The binder covered an exposed strand near the start of an archaeal MBL fold metallo-hydrolase, together with a helix on one side and the end of the target chain on the other. All structures and outcomes described here came from computer predictions, and real binding may differ.

Target sequence: MEEELSLIVNLRGELIVVSGCSHRGVVNTVKYAMAVTGVPNVRAVIGGLHLMIFSEKRVARTIEELAKLEVKEFYIGHCTGEKAIKQFKSAFGEVVHRTKSGMVITL

Starting minibinder, 72 residues: MRFEGEAVSEEEFRRIGREYSRKYADRTTVLGIYRVGGRLYFVQAVLEEDEEVTLEELAERVRRAVRRLLSR

Computed backbone of the complex, before any changes:
């Protein structure tokens, strides 16, 4: 069975949530991070998100839920799926960043 | 980065997470959830005051810490 790591980084009251390859989905991961820390401010969600297998309607619901959680930025990889990435960019605009080889996020 | 222990339950992990938010409000803290072999492992760490680390390096340090726990 593969290993899976999720990280909840608390940058002095702002959360950075690194979503592993979880079957639970990104919304549940973010909600869990908020509950565990008691911190309501989610600065960024980072990860592949694994949305390429979901329907357009399922991705739209995911986006609605993430908007309700007031996530400020998204760093999403190629395994998210081009169709899903376009939906994210249409909904959130310039706060959606594509990760690429060599990208460094320094904490 | 200083690892402060492994929570033995999800409830304890939640309690520690809220404690970290209060106790280390002026620091960067990390809560890690590691799934391997169908089991969940919970780790907690605090970065040193002037420690600068990339996200990739942080993830690797967490993995290494969990592997060390598994070897005990």

The binder's second strand paired with the target's through backbone hydrogen bonds running from target Glu4 to Asn10. Its first helix lay against target Tyr32 and Val36, and its second covered target Leu5, Leu7 and Ile105. Each candidate was made from the best design so far, called the parent sequence, and compared with it.

The first candidate combined Arg18 to Val, Arg27 to Ile, Phe42 to Leu and Ala59 to Leu: predicted binding went down sharply. In the binder's first helix, Arg18 had donated a hydrogen bond to the backbone of target Ala35, which valine's side chain cannot do. That loss plausibly contributed, although the other swaps could share the blame.

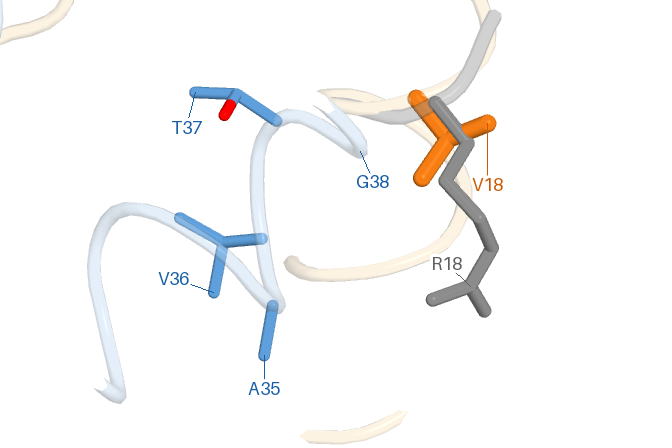
Binder Arg18 to Val, with the old side chain gray, the new one orange and target Ala35 to Gly38 blue. Throughout, dashed lines are the polar contacts of just the one model drawn; the text follows the consensus of the predictions, so the two can differ.

Ser9 to Pro, Tyr34 to Glu, Val53 to Pro and Val62 to Ala were tried next; binding held steady, per the model. On the pairing strand, Glu34 lost tyrosine's contacts with target Glu3 but still met Leu5. Binder Pro53 kept the backbone bond to target Leu107, and Ala62 still reached target Leu5, which may have been enough.

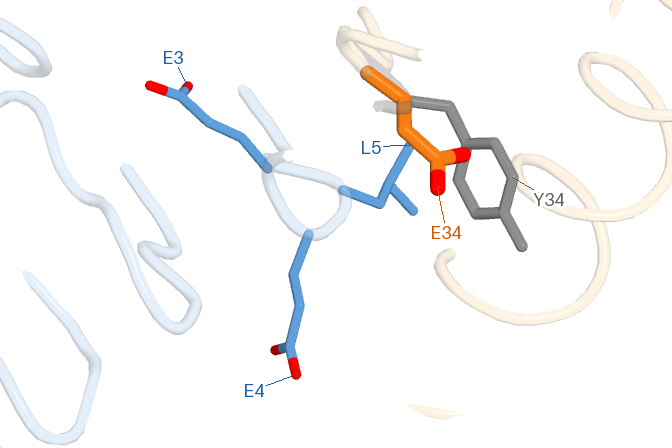
Binder Tyr34 to Glu beside target Glu3, Glu4 and Leu5.

With Arg27 to Trp and Gly32 to Met, predicted binding was much weaker than for the parent sequence. Trp27 remained at the fringe of the interface. Met32 reached target Leu5 and Leu7, while binder Val62 lost Leu5. A long side chain in place of this strand glycine may have crowded an already occupied patch.

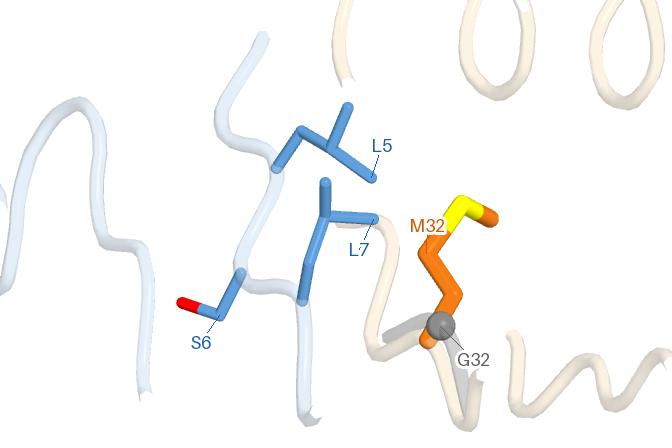
Binder Gly32 to Met beside target Leu5, Ser6 and Leu7.

For Glu10 to Gln and Arg27 to Asn, computed binding went down. In the binder's first helix, Glu10 had rested on target Tyr32 and hydrogen-bonded to it, whereas Gln10 only grazed it. A charged carboxylate may hold a tyrosine hydroxyl better than an amide does, though the loop swap at 27 could also have mattered.

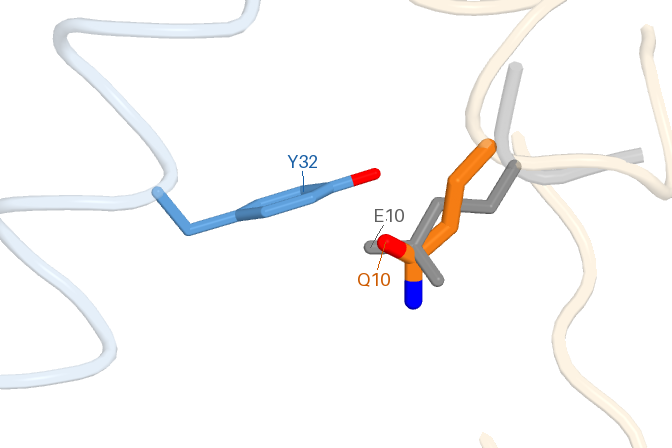
Binder Glu10 to Gln beside target Tyr32.

Another candidate carried Thr29 to Val, Arg35 to Lys, Glu52 to Arg and Thr54 to Asp; binding dropped in the model. The strand swaps preserved backbone pairing, but in the binder loop position 52 left target Thr106 and position 54 left target Val104. Aspartate lacks threonine's methyl group and would be a poor neighbour for a valine.

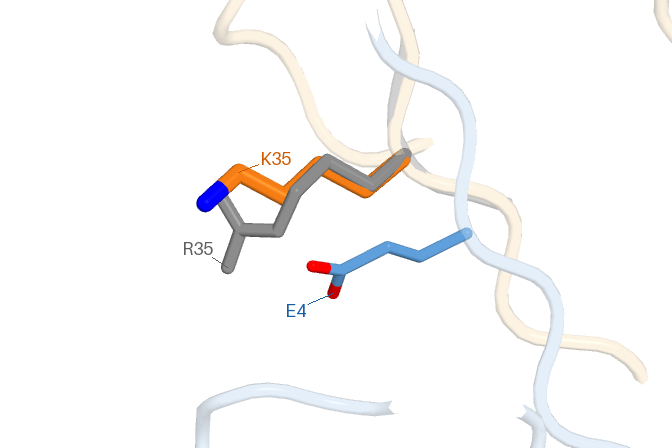
Binder Arg35 to Lys beside target Glu4.

Ala25 to Ser, Leu31 to Asn, Ile33 to Lys and Val53 to Ala gave a prediction of greatly weakened binding. The backbone bonds at the swapped positions survived, but Lys33 lost isoleucine's contact with target Tyr32, and Asn31 sat against target Val36. Polar side chains probably paid a price for shedding water beside this hydrophobic surface.

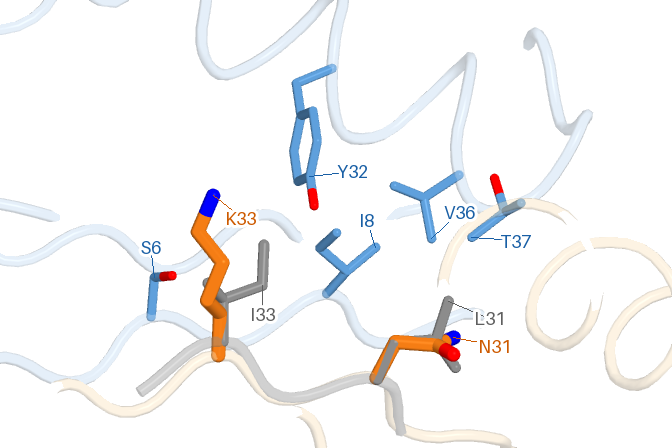
Binder Leu31 to Asn and Ile33 to Lys near target Ser6, Ile8, Tyr32 and Val36.

After Arg27 to Glu and Tyr34 to Ala, expected binding went down. Glu27 gained a backbone bond to target Arg12, but Ala34 lost the hydrogen bond to target Glu3 and scarcely reached Leu5. Since the tolerated Glu34 had kept Leu5 covered, uncovering that leucine may have been the costlier loss.

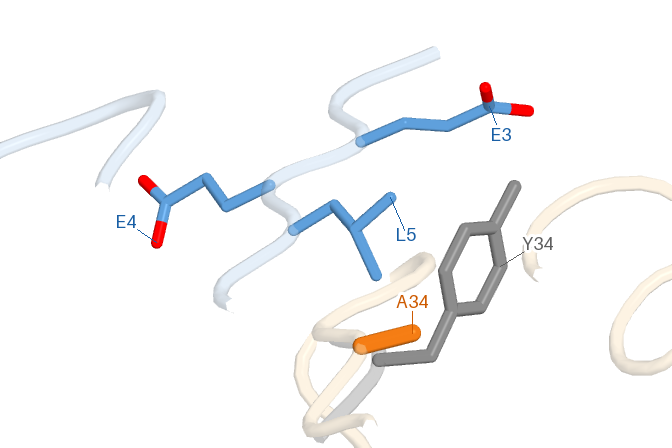
Binder Tyr34 to Ala beside target Glu3, Glu4 and Leu5.

Ser21 to Tyr and Ala59 to Leu were tried together; modelled binding stayed about level. In the first helix, Tyr21 traded serine's hydrogen bonds to target Asn10 and Thr37 for packing against the same residues. In the second, Leu59 reached target Leu7. Gains and losses apparently balanced, and neither swap was kept.

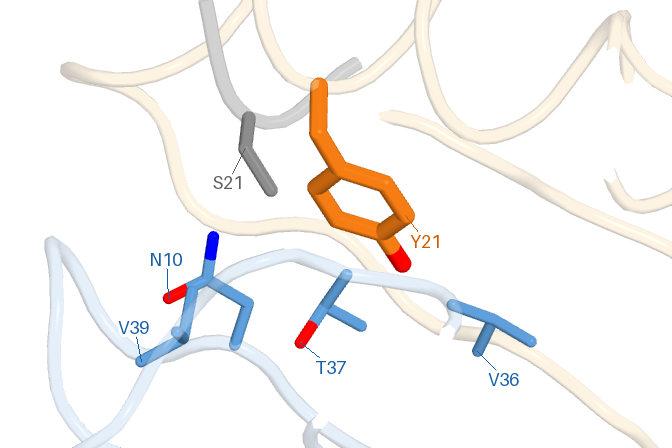
Binder Ser21 to Tyr near target Asn10, Val36, Thr37 and Val39.

With Arg35 to Lys and Leu58 to Ile, predicted binding improved relative to the parent sequence. Lys35 gave up the salt bridge to target Glu4 but still lay against it and kept the backbone bond. In the second helix, Ile58 retained target Leu7 and added Leu107. Its different branching may have fitted that hydrophobic surface better, though neither swap was tested alone. Both were carried forward.

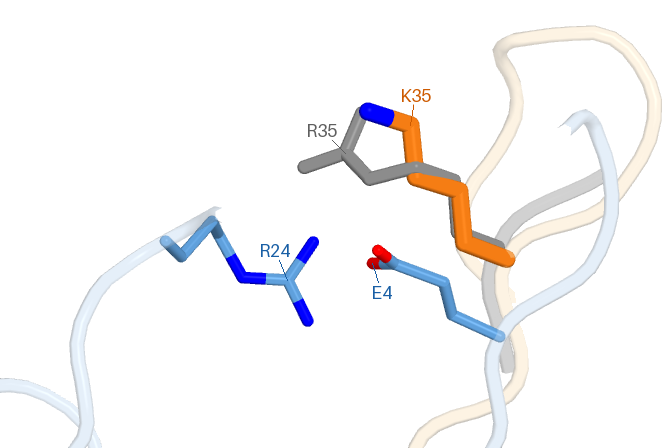
Binder Arg35 to Lys with target Glu4 and Arg24.

Then came Gly32 to Leu and Leu55 to Pro: predicted binding fell steeply. The binder could not be placed reliably, so no new contacts could be read. Leu55, opening the second helix, had nestled against target Val18, Ile105 and Leu107, with a backbone bond to Ile105. Proline lacks an amide hydrogen and could have broken that bond, while bulk at 32 was again suspect.

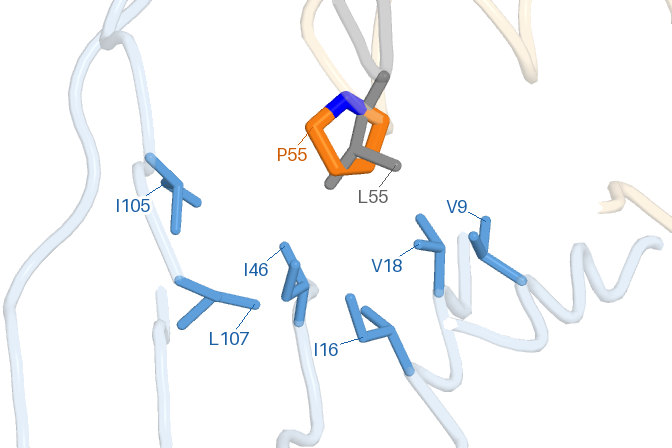
Binder Leu55 to Pro with target Val18, Ile46, Ile105 and Leu107.

Arg18 to Phe and Tyr34 to Trp followed; binding dropped heavily, according to the model. Phe18 lay across target Val36, Thr37 and Gly38 but could not hydrogen-bond to Ala35. Trp34 kept tyrosine's packing but lost its bond to target Glu3. Aromatic bulk seemed a poor substitute for these polar links.

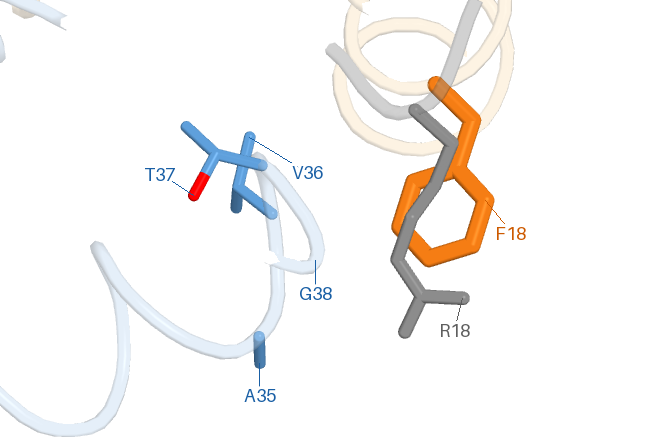
Binder Arg18 to Phe beside target Ala35, Val36, Thr37 and Gly38.

Thr28 to Ile, Lys35 to Arg, Leu55 to Ile and Glu56 to Arg were predicted to strengthen binding over the parent sequence. On the strand, Ile28 lost a hydrogen bond to target Arg12 but spanned Leu11, Arg12 and Leu107, and the restored Arg35 formed a salt bridge with target Glu2. Ile55 shifted its packing from target Val18 and Ile105 to Ile46 and Met103. Both Ile55 and Arg56 made backbone bonds to target Met103, suggesting a closer fit along the target's final segment. All four swaps entered the parent sequence, with no single one shown to be responsible.

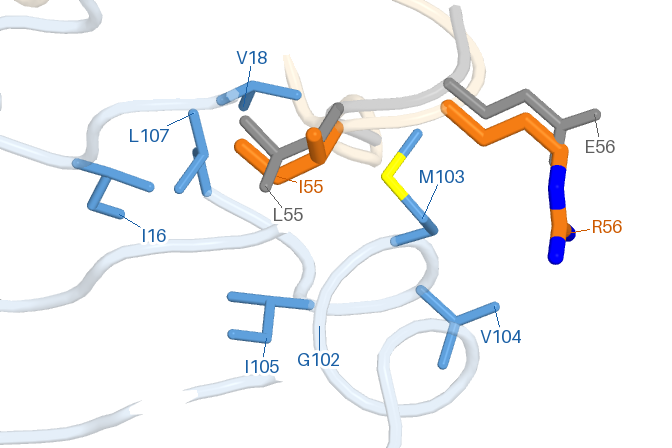
Binder Leu55 to Ile and Glu56 to Arg near target Val18, Met103, Ile105 and Leu107.

For Ala25 to Val, Arg27 to Tyr, Val30 to Met and Val36 to Ile, computed binding went far down. Binder Val36 had leaned on target Glu3, while the other three had only brushed the target. Every swap added bulk in or just before the pairing strand, but without a trustworthy model of the complex, the cause remained unclear.

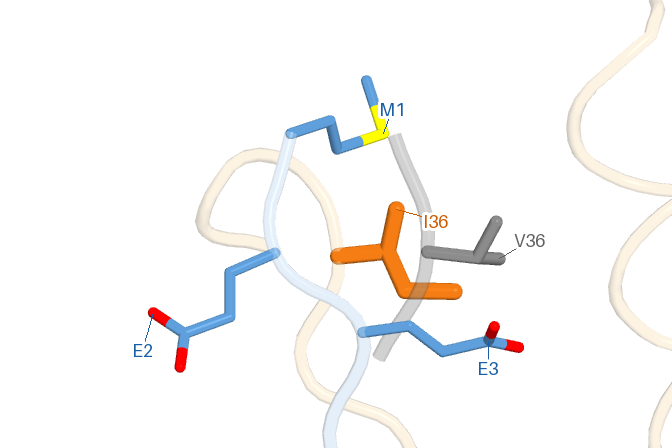
Binder Val36 to Ile with target Met1, Glu2 and Glu3.

Phe13 to Leu, Ile28 to Thr, Tyr34 to Glu and Thr54 to Ser were tried; modelled binding declined. Thr28 kept target Leu11 but no longer reached Arg12 or Leu107, consistent with a preference for the larger, more hydrophobic isoleucine. This time Glu34 hardly met target Leu5, and backbone bonds to target Glu4, Met103 and Leu107 also disappeared.

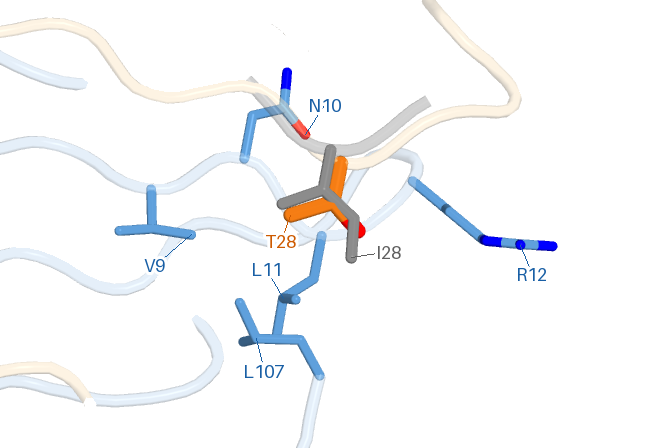
Binder Ile28 to Thr near target Leu11, Arg12 and Leu107.

With Arg18 to Ser, Asp26 to Glu, Thr54 to Ile and Arg56 to Val, the prediction was weaker binding than the parent sequence. The short Ser18 lost the bond to target Ala35 and the packing beside it. Ile54 drew away from target Val104, and Val56 lost the backbone bond to target Met103, so both flanks of the interface seemed to loosen.

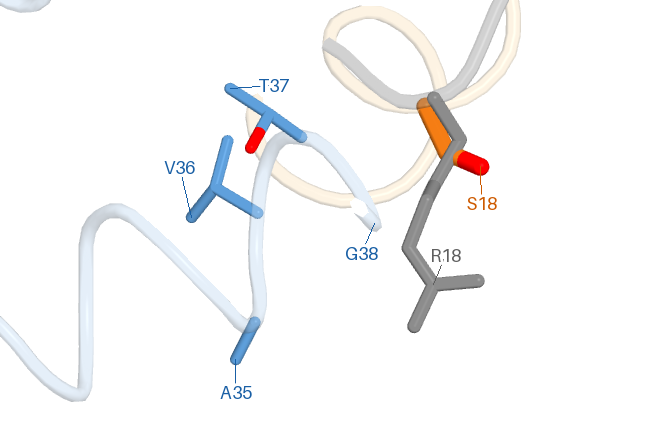
Binder Arg18 to Ser beside target Ala35, Val36, Thr37 and Gly38.

After Arg27 to Val, Tyr34 to Phe, Glu51 to Arg and Arg63 to His, expected binding went down sharply. Lacking a hydroxyl, Phe34 lost the bond to target Glu3 and retained only Leu5. His63, in the second helix, no longer reached that leucine, and binder Asp26 lost its bond to target Arg12. Several modest losses may have added up.

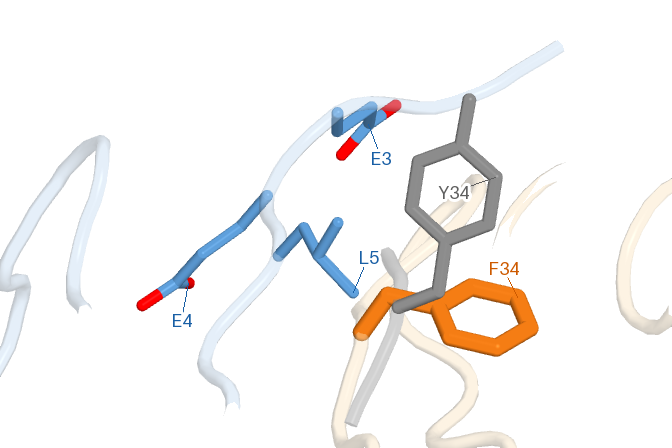
Binder Tyr34 to Phe beside target Glu3, Glu4 and Leu5.

Arg18 to His and Thr29 to Ile were tried; binding held steady, per the model. Unlike valine, phenylalanine and serine, His18 preserved the hydrogen bond to target Ala35, which may explain why it was tolerated. Ile29 kept its backbone pairing with target Asn10 and added side-chain contact. The parent sequence was retained.

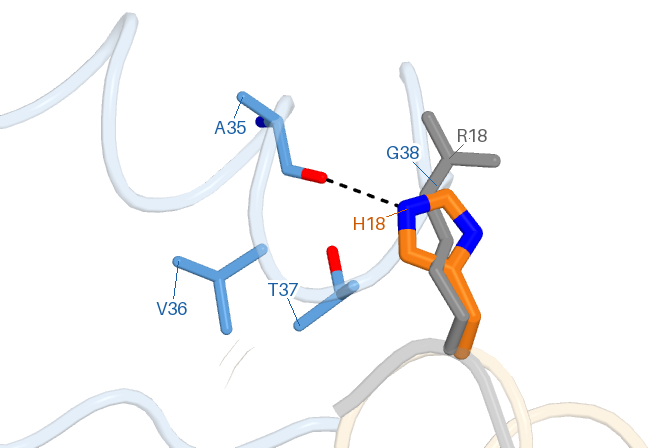
Binder Arg18 to His beside target Ala35, Val36, Thr37 and Gly38.

The best design overall carried Thr28 to Ile, Leu55 to Ile, Glu56 to Arg and Leu58 to Ile, with position 35 back at arginine. It was predicted to bind far better than the starting design, with a confidently modelled interface.

Final sequence: MRFEGEAVSEEEFRRIGREYSRKYADRITVLGIYRVGGRLYFVQAVLEEDEEVTIREIAERVRRAVRRLLSR

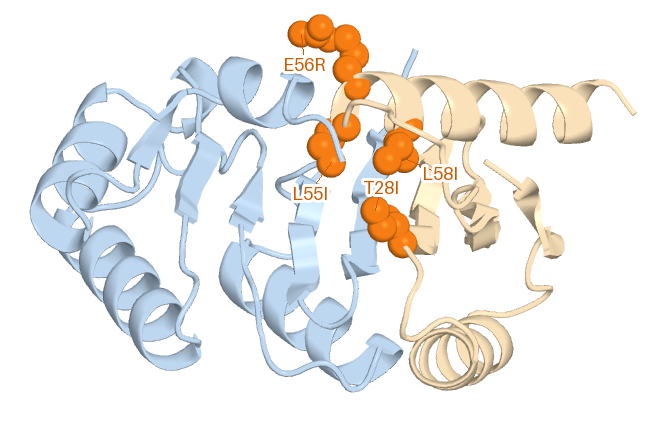
The final complex, with the target pale blue, the binder pale orange and side chains that differ from the start as orange spheres.

Against this target, the predictions favored a binder strand paired through the backbone at positions 29, 31, 33 and 35, with hydrophobic side chains at 28, 31 and 33. On one flank, they favored Glu10 facing target Tyr32, and arginine or histidine at 18 to donate a hydrogen bond to target Ala35. On the other, they favored isoleucine at 55 and 58, with Thr54 against target Val104 and Arg56 against target Met103. Tyrosine was the safest choice at 34, covering target Leu5 while bonding to Glu3, although glutamate was tolerated once.

The predictions disfavored bulk at binder Gly32, proline at 55, and polar residues at 31 and 33. Every candidate that replaced binder Arg27 also fared worse, which its slight contacts did not explain. Because swaps always came in groups, each of these preferences remained an inference.